# Fitting an antibody to a charged face of a copper chaperone

How does an antibody grip a surface where acidic side chains lie beside arginines? A charge that attracts one neighbor may repel the next, and burying a polar group is costly unless it finds a partner. Our target, a copper chaperone from Alsobacter soli, poses this problem.

Target: MRAYDLGPTGDRRGEKALEDALRASLPGDVPVGIDLQHGEVRVGSDADPQVLVFAIESAGYPVTSVEEIRS

Starting antibody: VH: QVQLQQPGTELVNPGASLKMSCKTSGYTFTRHRMHWVKQTPGQGLEWIGAIRPYDGTTSYSQKFKGKATLTTDTSSSTAYMQLSSLTSEDSAVYYCARKKLPGLAYWGQGTSVTVSS VL: QIVLTQSPSSLAVSVGEKVTLSCKSSQSLSYSFGPYNYLAWYQQKSGRSPKLLLHWASIRASGVPDRFTGSGSGTDFTLTISSVKAEDLAVYYCQQTLDGDLTFGGGTKLEIK

Predicted starting complex, target first:
């Protein structure tokens, strides 16, 4: 599992747009968690981090770090 | 600007515990994990673990489970690492570090720990 | 656990020479057939903290001169310094960023003749 830490600035298009961008880059059964209050997106399994960084930033959320989390 | 401030030197007795600090500024402390890294002379770098400040969630390298304990104080934007049951093998430089993207881009200056024999 | 093996353990070169440093991983650091590799490179000068040079094998961190380039894929990675400067005296470390146990290579010491 990976966590994507979001910067406090950017062209924020809302949680719906962020979710849509992530789903377009993922198989339908990959777990996705969005916590905008704490500025974190969690994505399960073998999702490619560089693809997801592009997707998240395209939704207007700068990615400041990517964390590898053991489940 | 992101700054991670660590005490420079700690001299400790064998068998004691040591709690060292990493005081942060220039970013939102609760939004980023803090990583800790050990460096022994000539041995290179070893990852110890990481902590997420807002909920205290930790992860540890298997080697350091039972040796290191990571905590934070969000009111002072400070991360802590406690080392227990110190031996000469714990003599090292200990860094706190924060990621930018997947790499550790921000480092403290390191705390040099000497465990006297 | 992913093990990174760096070679050589040390080398000495003259200013202006090209330097190639190796990092080999016990496991692939890419997704199958993916172009992206999850390796970082650091420079550490004596008495200083490590400095991030590259992430994702080949992407330079902010402020890193373009004489530092990273290449390789899967298990075999290279840091190249195209024309060494005296200020490049340091130990260079690779680090895998694929697995949650962020392991480092043993380092390569670069000396300037």
């Amino acid at each position: 599992m990976r966590a994507y830490d979001l910067g406090p600035t950017g062209d924020r298009r809302g949680e719906k747009a962020l979710e849509d961008a992530l789903r377009a880059s993922l198989p339908g059964d990959v777990p996705v968690g969005i916590d905008l209050q704490h500025g974190e997106v969690r994505v399960g399994s073998d999702a490619d981090p560089q693809v997801l960084v592009f997707a998240i930033e395209s939704a207007g959320y700068p990615v400041t770090s990517v964390e590898e989390i053991r489940s | 600007q992101v700054q991670l401030q660590q005490p420079g030197t700690e001299l400790v007795n064998p068998g004691a515990s040591l709690k060292m600090s990493c005081k942060t500024s220039g970013y939102t402390f609760t939004r980023h994990r803090m990583h800790w890294v050990k460096q022994t002379p000539g041995q290179g770098l070893e990852w110890i673990g990481a902590i997420r400040p807002y909920d205290g969630t930790t992860s540890y390298s298997q080697k350091f489970k039972g040796k290191a304990t990571l905590t934070t104080d969000t009111s002072s934007s400070t991360a802590y690492m406690q080392l227990s049951s110190l031996t000469s093998e714990d003599s090292a430089v200990y860094y706190c570090a924060r990621k930018k993207l997947p790499g550790l881009a921000y480092w403290g200056q390191g705390t040099s720990v000497t465990v006297s024999s | 656990q992913i093990v990174l093996t760096q070679s050589p353990s040390s080398l000495a070169v003259s200013v202006g020479e090209k330097v190639t440093l190796s990092c080999k991983s016990s496991q692939s650091l890419s997704y199958s057939f993916g172009p992206y590799n999850y390796l970082a490179w650091y420079q550490q000068k004596s008495g200083r903290s490590p400095k991030l040079l590259l992430h994702w094998a080949s992407i330079r961190a902010s402020g890193v001169p373009d004489r530092f380039t990273g290449s390789g894929s899967g298990t075999d990675f290279t840091l190249t310094i195209s024309s060494v400067k005296a200020e490049d005296l340091a130990v260079y470390y690779c680090q895998q960023t694929l697995d949650g146990d962020l392991t480092f290579g043993g380092g390569t010491k670069l000396e300037i003749k």

The structures are predicted, and every binding outcome is computed from their interfaces rather than measured. H: and L: mark the antibody's heavy and light chains, each numbered sequentially; target residues have no prefix.

## H:R33F + L:Y38K + L:W56L

H:Arg33 pairs with Glu40, L:Tyr38 hydrogen-bonds to Asp48 and Gln50, and L:Trp56 rests against Gln50 and Val53. What happens when all three change?

Result: Predicted affinity falls sharply. The candidate has no reliable pose, so we can only suspect the loss of the salt bridge and aromatic contacts.

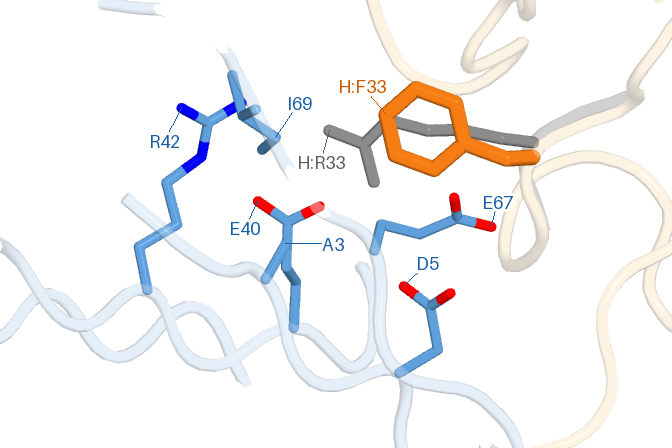
H:R33F overlaid on the earlier pose near Glu40 and Glu67, with the old side chain gray, the new orange and target residues blue. These views use one predicted model apiece and draw its polar contacts as dashes; the text counts only contacts that most of the models share.

## H:Y54R + L:L102I

H:Tyr54 lies against His38, while L:Leu102 has no consistent partner. How do arginine and isoleucine compare?

Result: Predicted affinity is lower, and the pose is uncertain. Arginine may be unwelcome near Arg42, though neither change is tested alone.

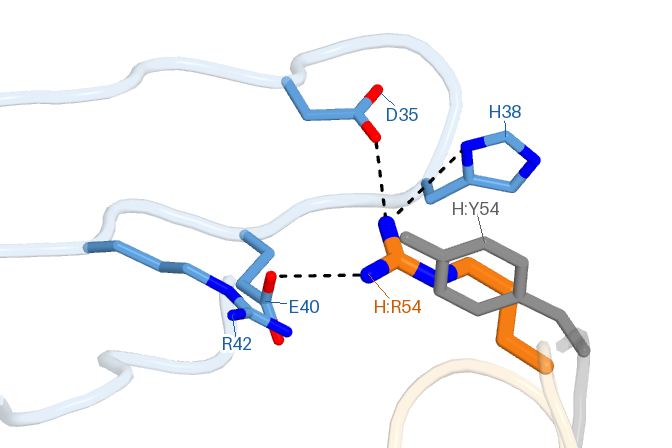
H:Y54R beside His38, Glu40 and Arg42.

## H:T28D + H:K100Y + H:G103A

Only H:Lys100 reaches the target, grazing Thr64 and Ser65. Do these peripheral positions matter?

Result: The changes are predicted to be tolerated, with no gain. H:Tyr100 only brushes Thr64 and the others stay clear, which probably explains the indifference.

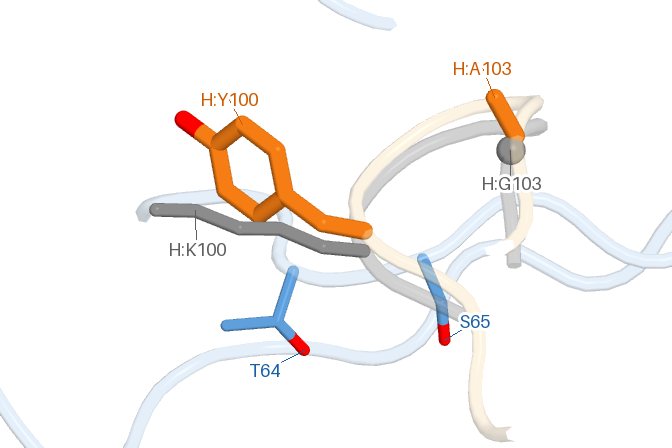
H:K100Y + H:G103A with Thr64 and Ser65.

## H:Y54R + L:Y38F + L:D99E

H:Tyr54 contacts His38, L:Tyr38 bonds to Asp48 and Gln50, and L:Asp99 pairs with Arg70. What follows from arginine, a removed hydroxyl and a longer acid?

Result: Predicted affinity falls, with no dependable pose. H:Arg54 is again a suspect, but phenylalanine also cannot supply the hydroxyl's hydrogen bonds.

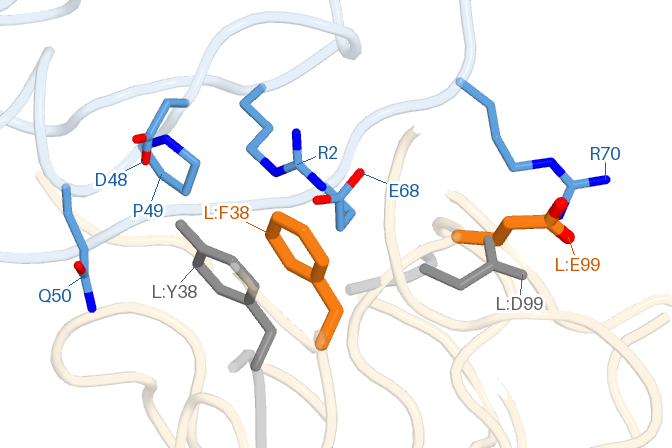
L:Y38F + L:D99E near Asp48, Gln50 and Arg70.

## H:L101G + L:G100I + L:L102V

H:Leu101 touches Val63 and bonds backbone to backbone with Thr64 and Val66. L:Gly100 skims Glu68 and Arg70; L:Leu102 has no steady partner. What does redistributing this bulk do?

Result: Predicted affinity is essentially unchanged. H:Gly101 keeps the backbone bonds but loses Val63, while L:Ile100 settles against Glu68, Ile69 and Arg70. Loss and gain may cancel.

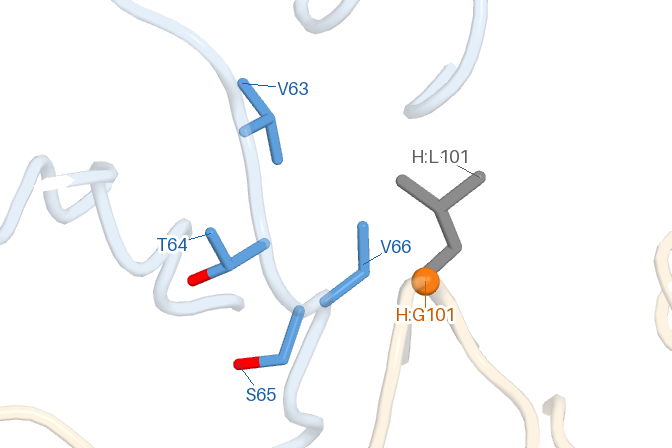
H:L101G along Val63 to Val66.

## H:R98F + L:Y31H + L:D99N

H:Arg98 grazes Thr64, L:Tyr31 bonds to Arg2 and covers Asp46, Asp48 and Pro49, and L:Asp99 pairs with Arg70. How does this candidate fare?

Result: It is predicted to be severely damaging, and no pose is trustworthy. Histidine may cover less than tyrosine, but two charges disappear as well.

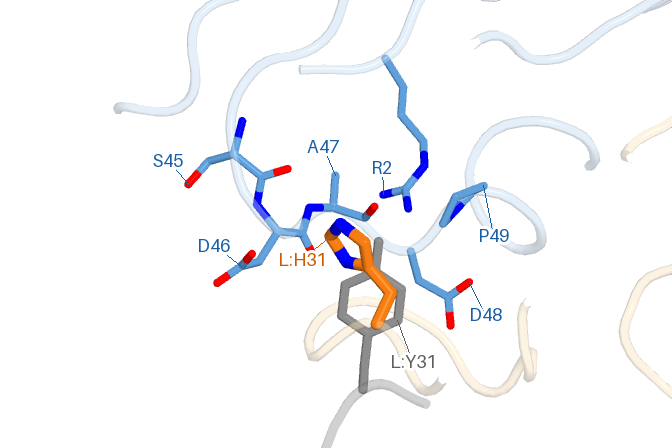
L:Y31H overlaid on the earlier pose near Arg2, Asp46 and Pro49.

## L:F33N + L:Y36S + L:G100I

L:Phe33 makes no lasting contact, L:Tyr36 leans on Asp48 and Gln50, and L:Gly100 skims Glu68 and Arg70. What if two rings go and the glycine grows?

Result: Predicted affinity rises greatly, making this the best design so far. L:Ser36 hydrogen-bonds to Asp48 and Gln50 and nestles against Pro49, suggesting that a small polar residue fits closer to the start of this helix. L:Ile100 contacts Glu68 through Arg70, and L:Asn33 has no steady partner here. The credit belongs to the set.

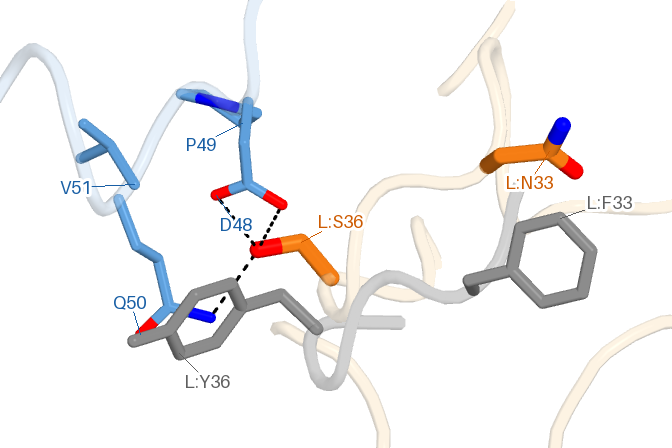
L:Y36S + L:F33N beside Asp48, Pro49 and Gln50.

## H:R52E + H:K99R + L:S36D

H:Arg52 pairs with Glu40, H:Lys99 with Glu67, and L:Ser36 bonds to Asp48 and Gln50. What do two acids and a larger base bring?

Result: Predicted affinity is far lower, without a credible pose. Both new acids would face target acids, so repulsion is plausible.

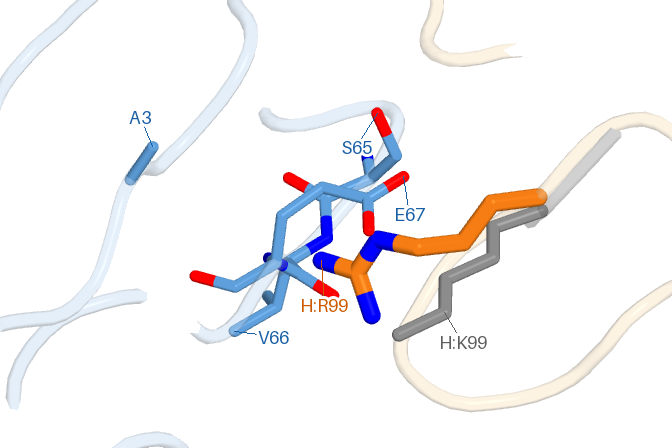
H:K99R overlaid on the earlier pose near Val66 and Glu67.

## H:R52I + L:S36Y + L:L98F

H:Arg52 holds Glu40, L:Ser36 holds Asp48 and Gln50, and L:Leu98 brushes Glu68. Can greasier side chains serve?

Result: Predicted affinity falls steeply, and the pose is unresolved. Isoleucine cannot form the salt bridge, and restoring tyrosine probably undoes serine's close fit.

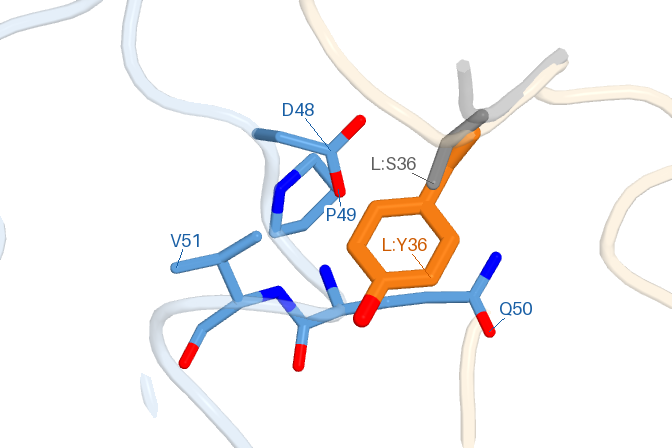
L:S36Y overlaid on the earlier pose near Asp48 and Gln50.

## H:Y54E + H:L101I + L:I100L

H:Tyr54 contacts His38, H:Leu101 bonds to the Thr64 and Val66 backbone, and L:Ile100 lies along Glu68 to Arg70. How much do an acid and two isomer swaps matter?

Result: The combination is predicted to be damaging. H:Glu54 and L:Leu100 keep their partners, but H:Ile101 loses the backbone bonds, and H:Lys99 shifts from Glu67 to Glu68. Branching next to the backbone may hinder pairing with the target's strand.

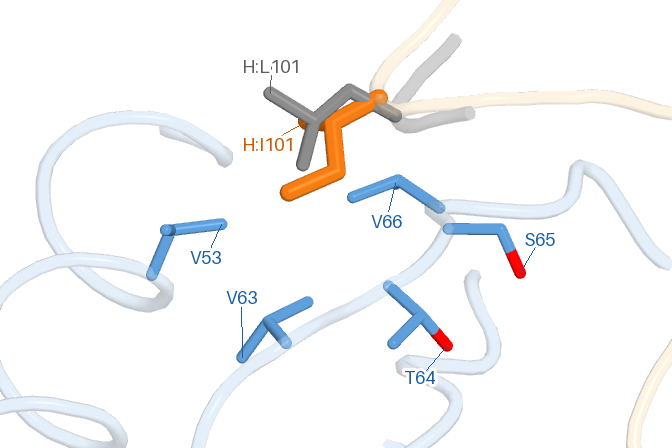
H:L101I along Val63 to Val66.

## H:P102S + L:Y38D + L:D99N

H:Pro102 grazes Val66 and L:Asn99 would replace an aspartate that now only grazes Glu68. L:Tyr38 now contacts Arg2 and Pro49. What does relocating an acid do?

Result: Predicted affinity rises, and this becomes the best design so far. L:Asp38 forms a salt bridge with Arg2, the likeliest contributor, while the other two remain marginal. H:Lys99 also gains a salt bridge to Glu68.

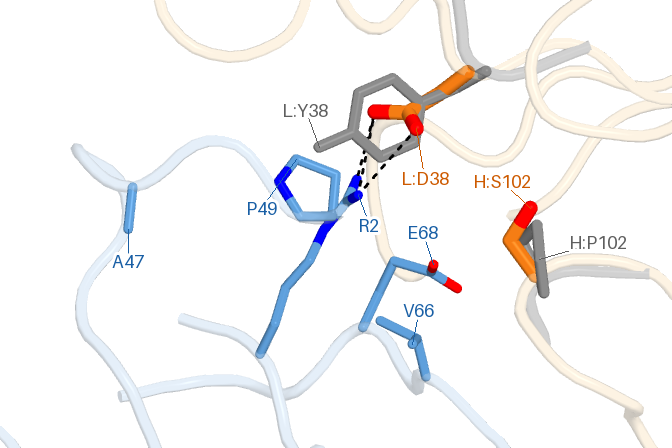
L:Y38D + H:P102S with Arg2, Pro49 and Val66.

## L:L98I + L:I100L

L:Leu98 bonds to Arg2 through its backbone, and L:Ile100 touches Glu68 and Arg70. Does exchanging their shapes register?

Result: The pair is predicted to be advantageous and is carried forward. L:Ile98 keeps the bond, L:Leu100 reaches Ile69 too, and H:Tyr60 gains a backbone bond to Arg70. A snugger fit is possible, though these modest differences do not fully explain the gain.

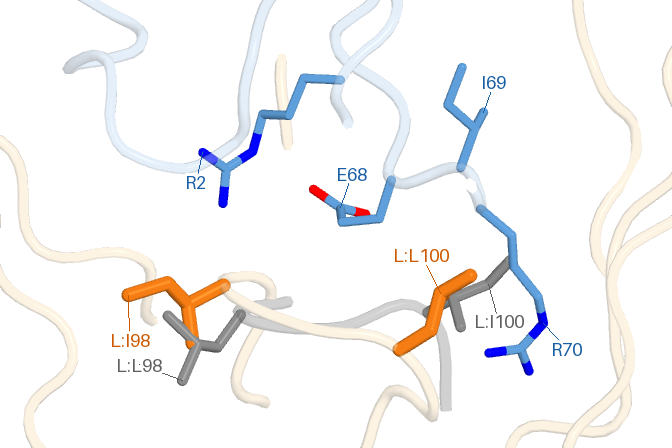
L:I100L + L:L98I with Arg2, Glu68, Ile69 and Arg70.

## H:R31K + H:R33Q + L:G34L

H:Arg31 bonds to Leu6's backbone, H:Arg33 bridges Asp5 and Glu40, and L:Gly34 skims Asp48 and Val51. Are these replaceable?

Result: Predicted affinity is much lower, with no reliable pose. Glutamine cannot form those salt bridges, and leucine could strain a loop built around glycine.

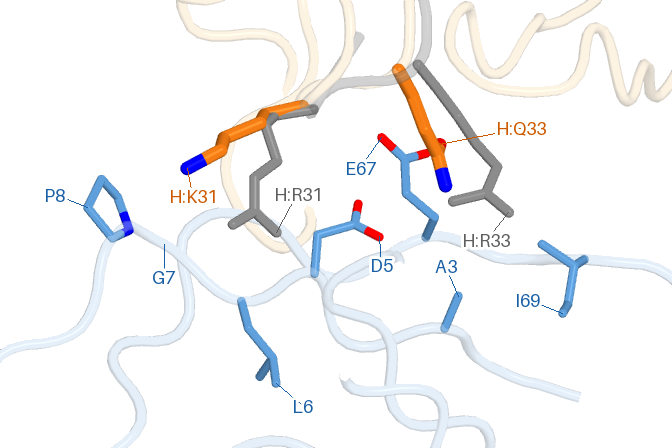
H:R33Q + H:R31K overlaid on the earlier pose near Asp5, Leu6 and Glu67.

## L:P35L + L:I98R

L:Pro35 grazes Asp48 and Val51, and L:Ile98's backbone bonds to Arg2. What does another positive charge do?

Result: Predicted affinity holds level, so neither change is kept. L:Arg98 pairs with Asp46 but sits near Arg2, and L:Leu35 gains a bond to Asp48 as L:Asn33 loses one. These trades may balance.

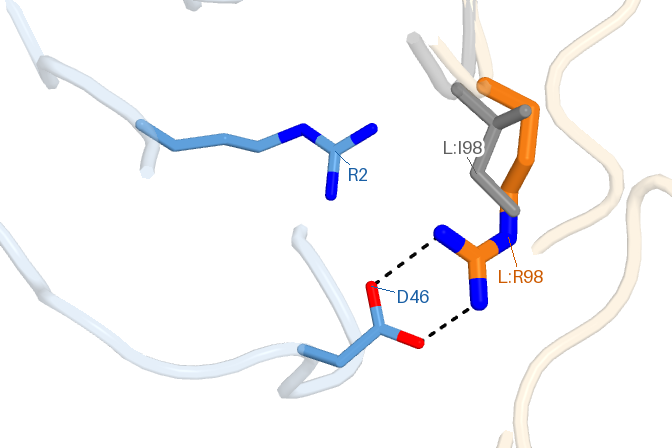
L:I98R with Arg2 and Asp46.

## L:N33Y + L:N99H

L:Asn33 now bonds to the backbone of Asp46 and Asp48; L:Asn99 has no regular partner. How do rings behave here?

Result: Both together are predicted to be tolerated, without improvement. L:Tyr33 gives up those bonds and L:His99 merely brushes Asp46, suggesting that the asparagine's bonds are dispensable.

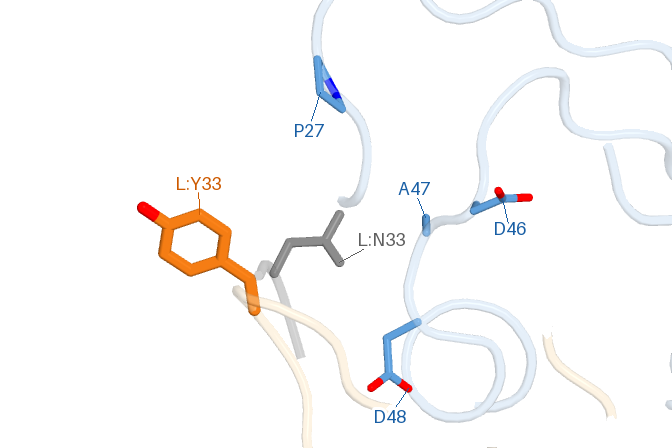
L:N33Y near Asp46, Ala47 and Asp48.

## L:N33M + L:S36L

L:Asn33 bonds to the Asp46 and Asp48 backbone, and L:Ser36 to Asp48 and Gln50. Can hydrophobic packing substitute?

Result: Predicted affinity falls sharply. L:Met33 touches Ala47 and keeps a backbone bond to Asp48, whereas L:Leu36 contacts Asp48 and Gln50 without any hydrogen bond. Since position 33 accepts tyrosine, losing serine is the likelier cause.

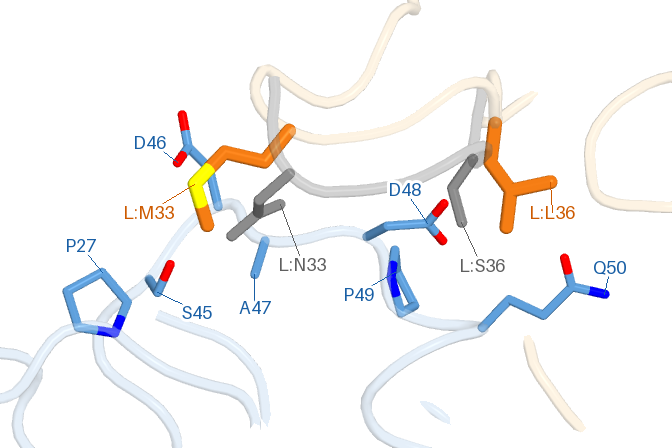
L:N33M + L:S36L along Asp46 to Gln50.

## H:K99H + L:T97R

H:Lys99 bonds to Val66's backbone and pairs with Glu68; L:Thr97 grazes Arg2 and Glu68. Can the charge move between chains?

Result: Predicted affinity is lower. H:His99 keeps the Val66 bond but loses Glu68, and H:Tyr60 and L:Tyr31 lose hydrogen bonds. L:Arg97 pairs with Glu67, apparently too little to compensate.

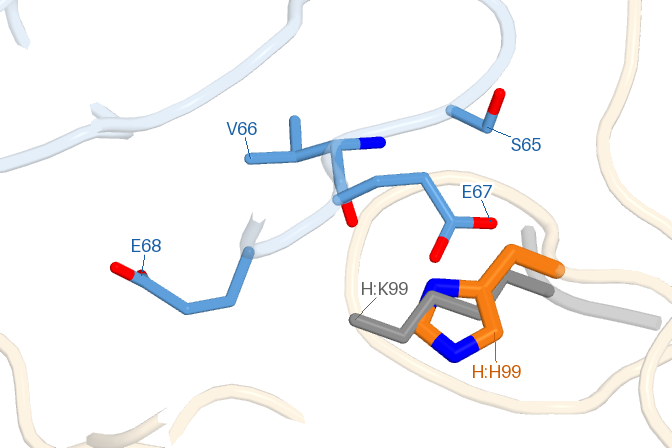
H:K99H with Val66, Glu67 and Glu68.

## What this target asks of a binder

The best design overall carries H:P102S + L:F33N + L:Y36S + L:Y38D + L:L98I + L:D99N + L:G100L. Its predicted affinity is far higher than at the start, with a confidently modelled interface.

Final antibody: VH: QVQLQQPGTELVNPGASLKMSCKTSGYTFTRHRMHWVKQTPGQGLEWIGAIRPYDGTTSYSQKFKGKATLTTDTSSSTAYMQLSSLTSEDSAVYYCARKKLSGLAYWGQGTSVTVSS VL: QIVLTQSPSSLAVSVGEKVTLSCKSSQSLSYSNGPSNDLAWYQQKSGRSPKLLLHWASIRASGVPDRFTGSGSGTDFTLTISSVKAEDLAVYYCQQTINLDLTFGGGTKLEIK

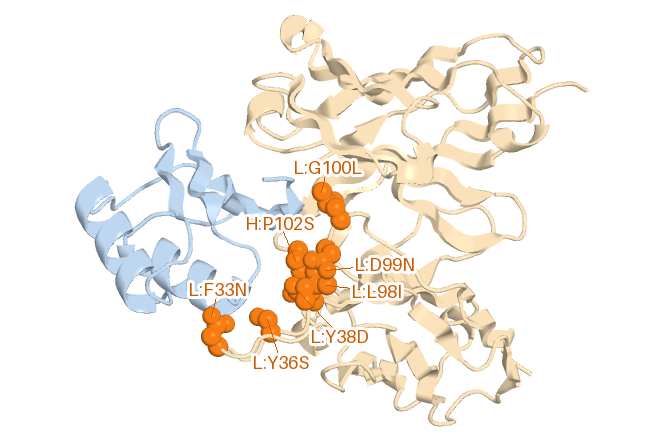
The final complex, with the target pale blue, the binder pale orange and side chains that differ from the start as orange spheres.

The predictions favor charges matched to individual partners: H:Arg33 and H:Arg52 for Glu40, H:Lys99 beside Glu67 and Glu68, L:Asp38 for Arg2, and L:Asp101 for Arg70. They favor a small hydrogen-bonding serine at L:36 against Asp48 and Gln50, with L:Tyr31 covering the adjacent loop.

Along the target's last strand, they favor leucine at L:100 over Glu68 to Arg70, and a residue at H:101 that preserves backbone pairing with Thr64 and Val66. H:Tyr54 suits His38, while L:33 and L:99 appear more permissive.

They disfavor bulk or an acid at L:36, removing the heavy chain's salt-bridging bases, arginine at H:54 and isoleucine at H:101. Because every candidate combines changes, each single-position preference remains an inference.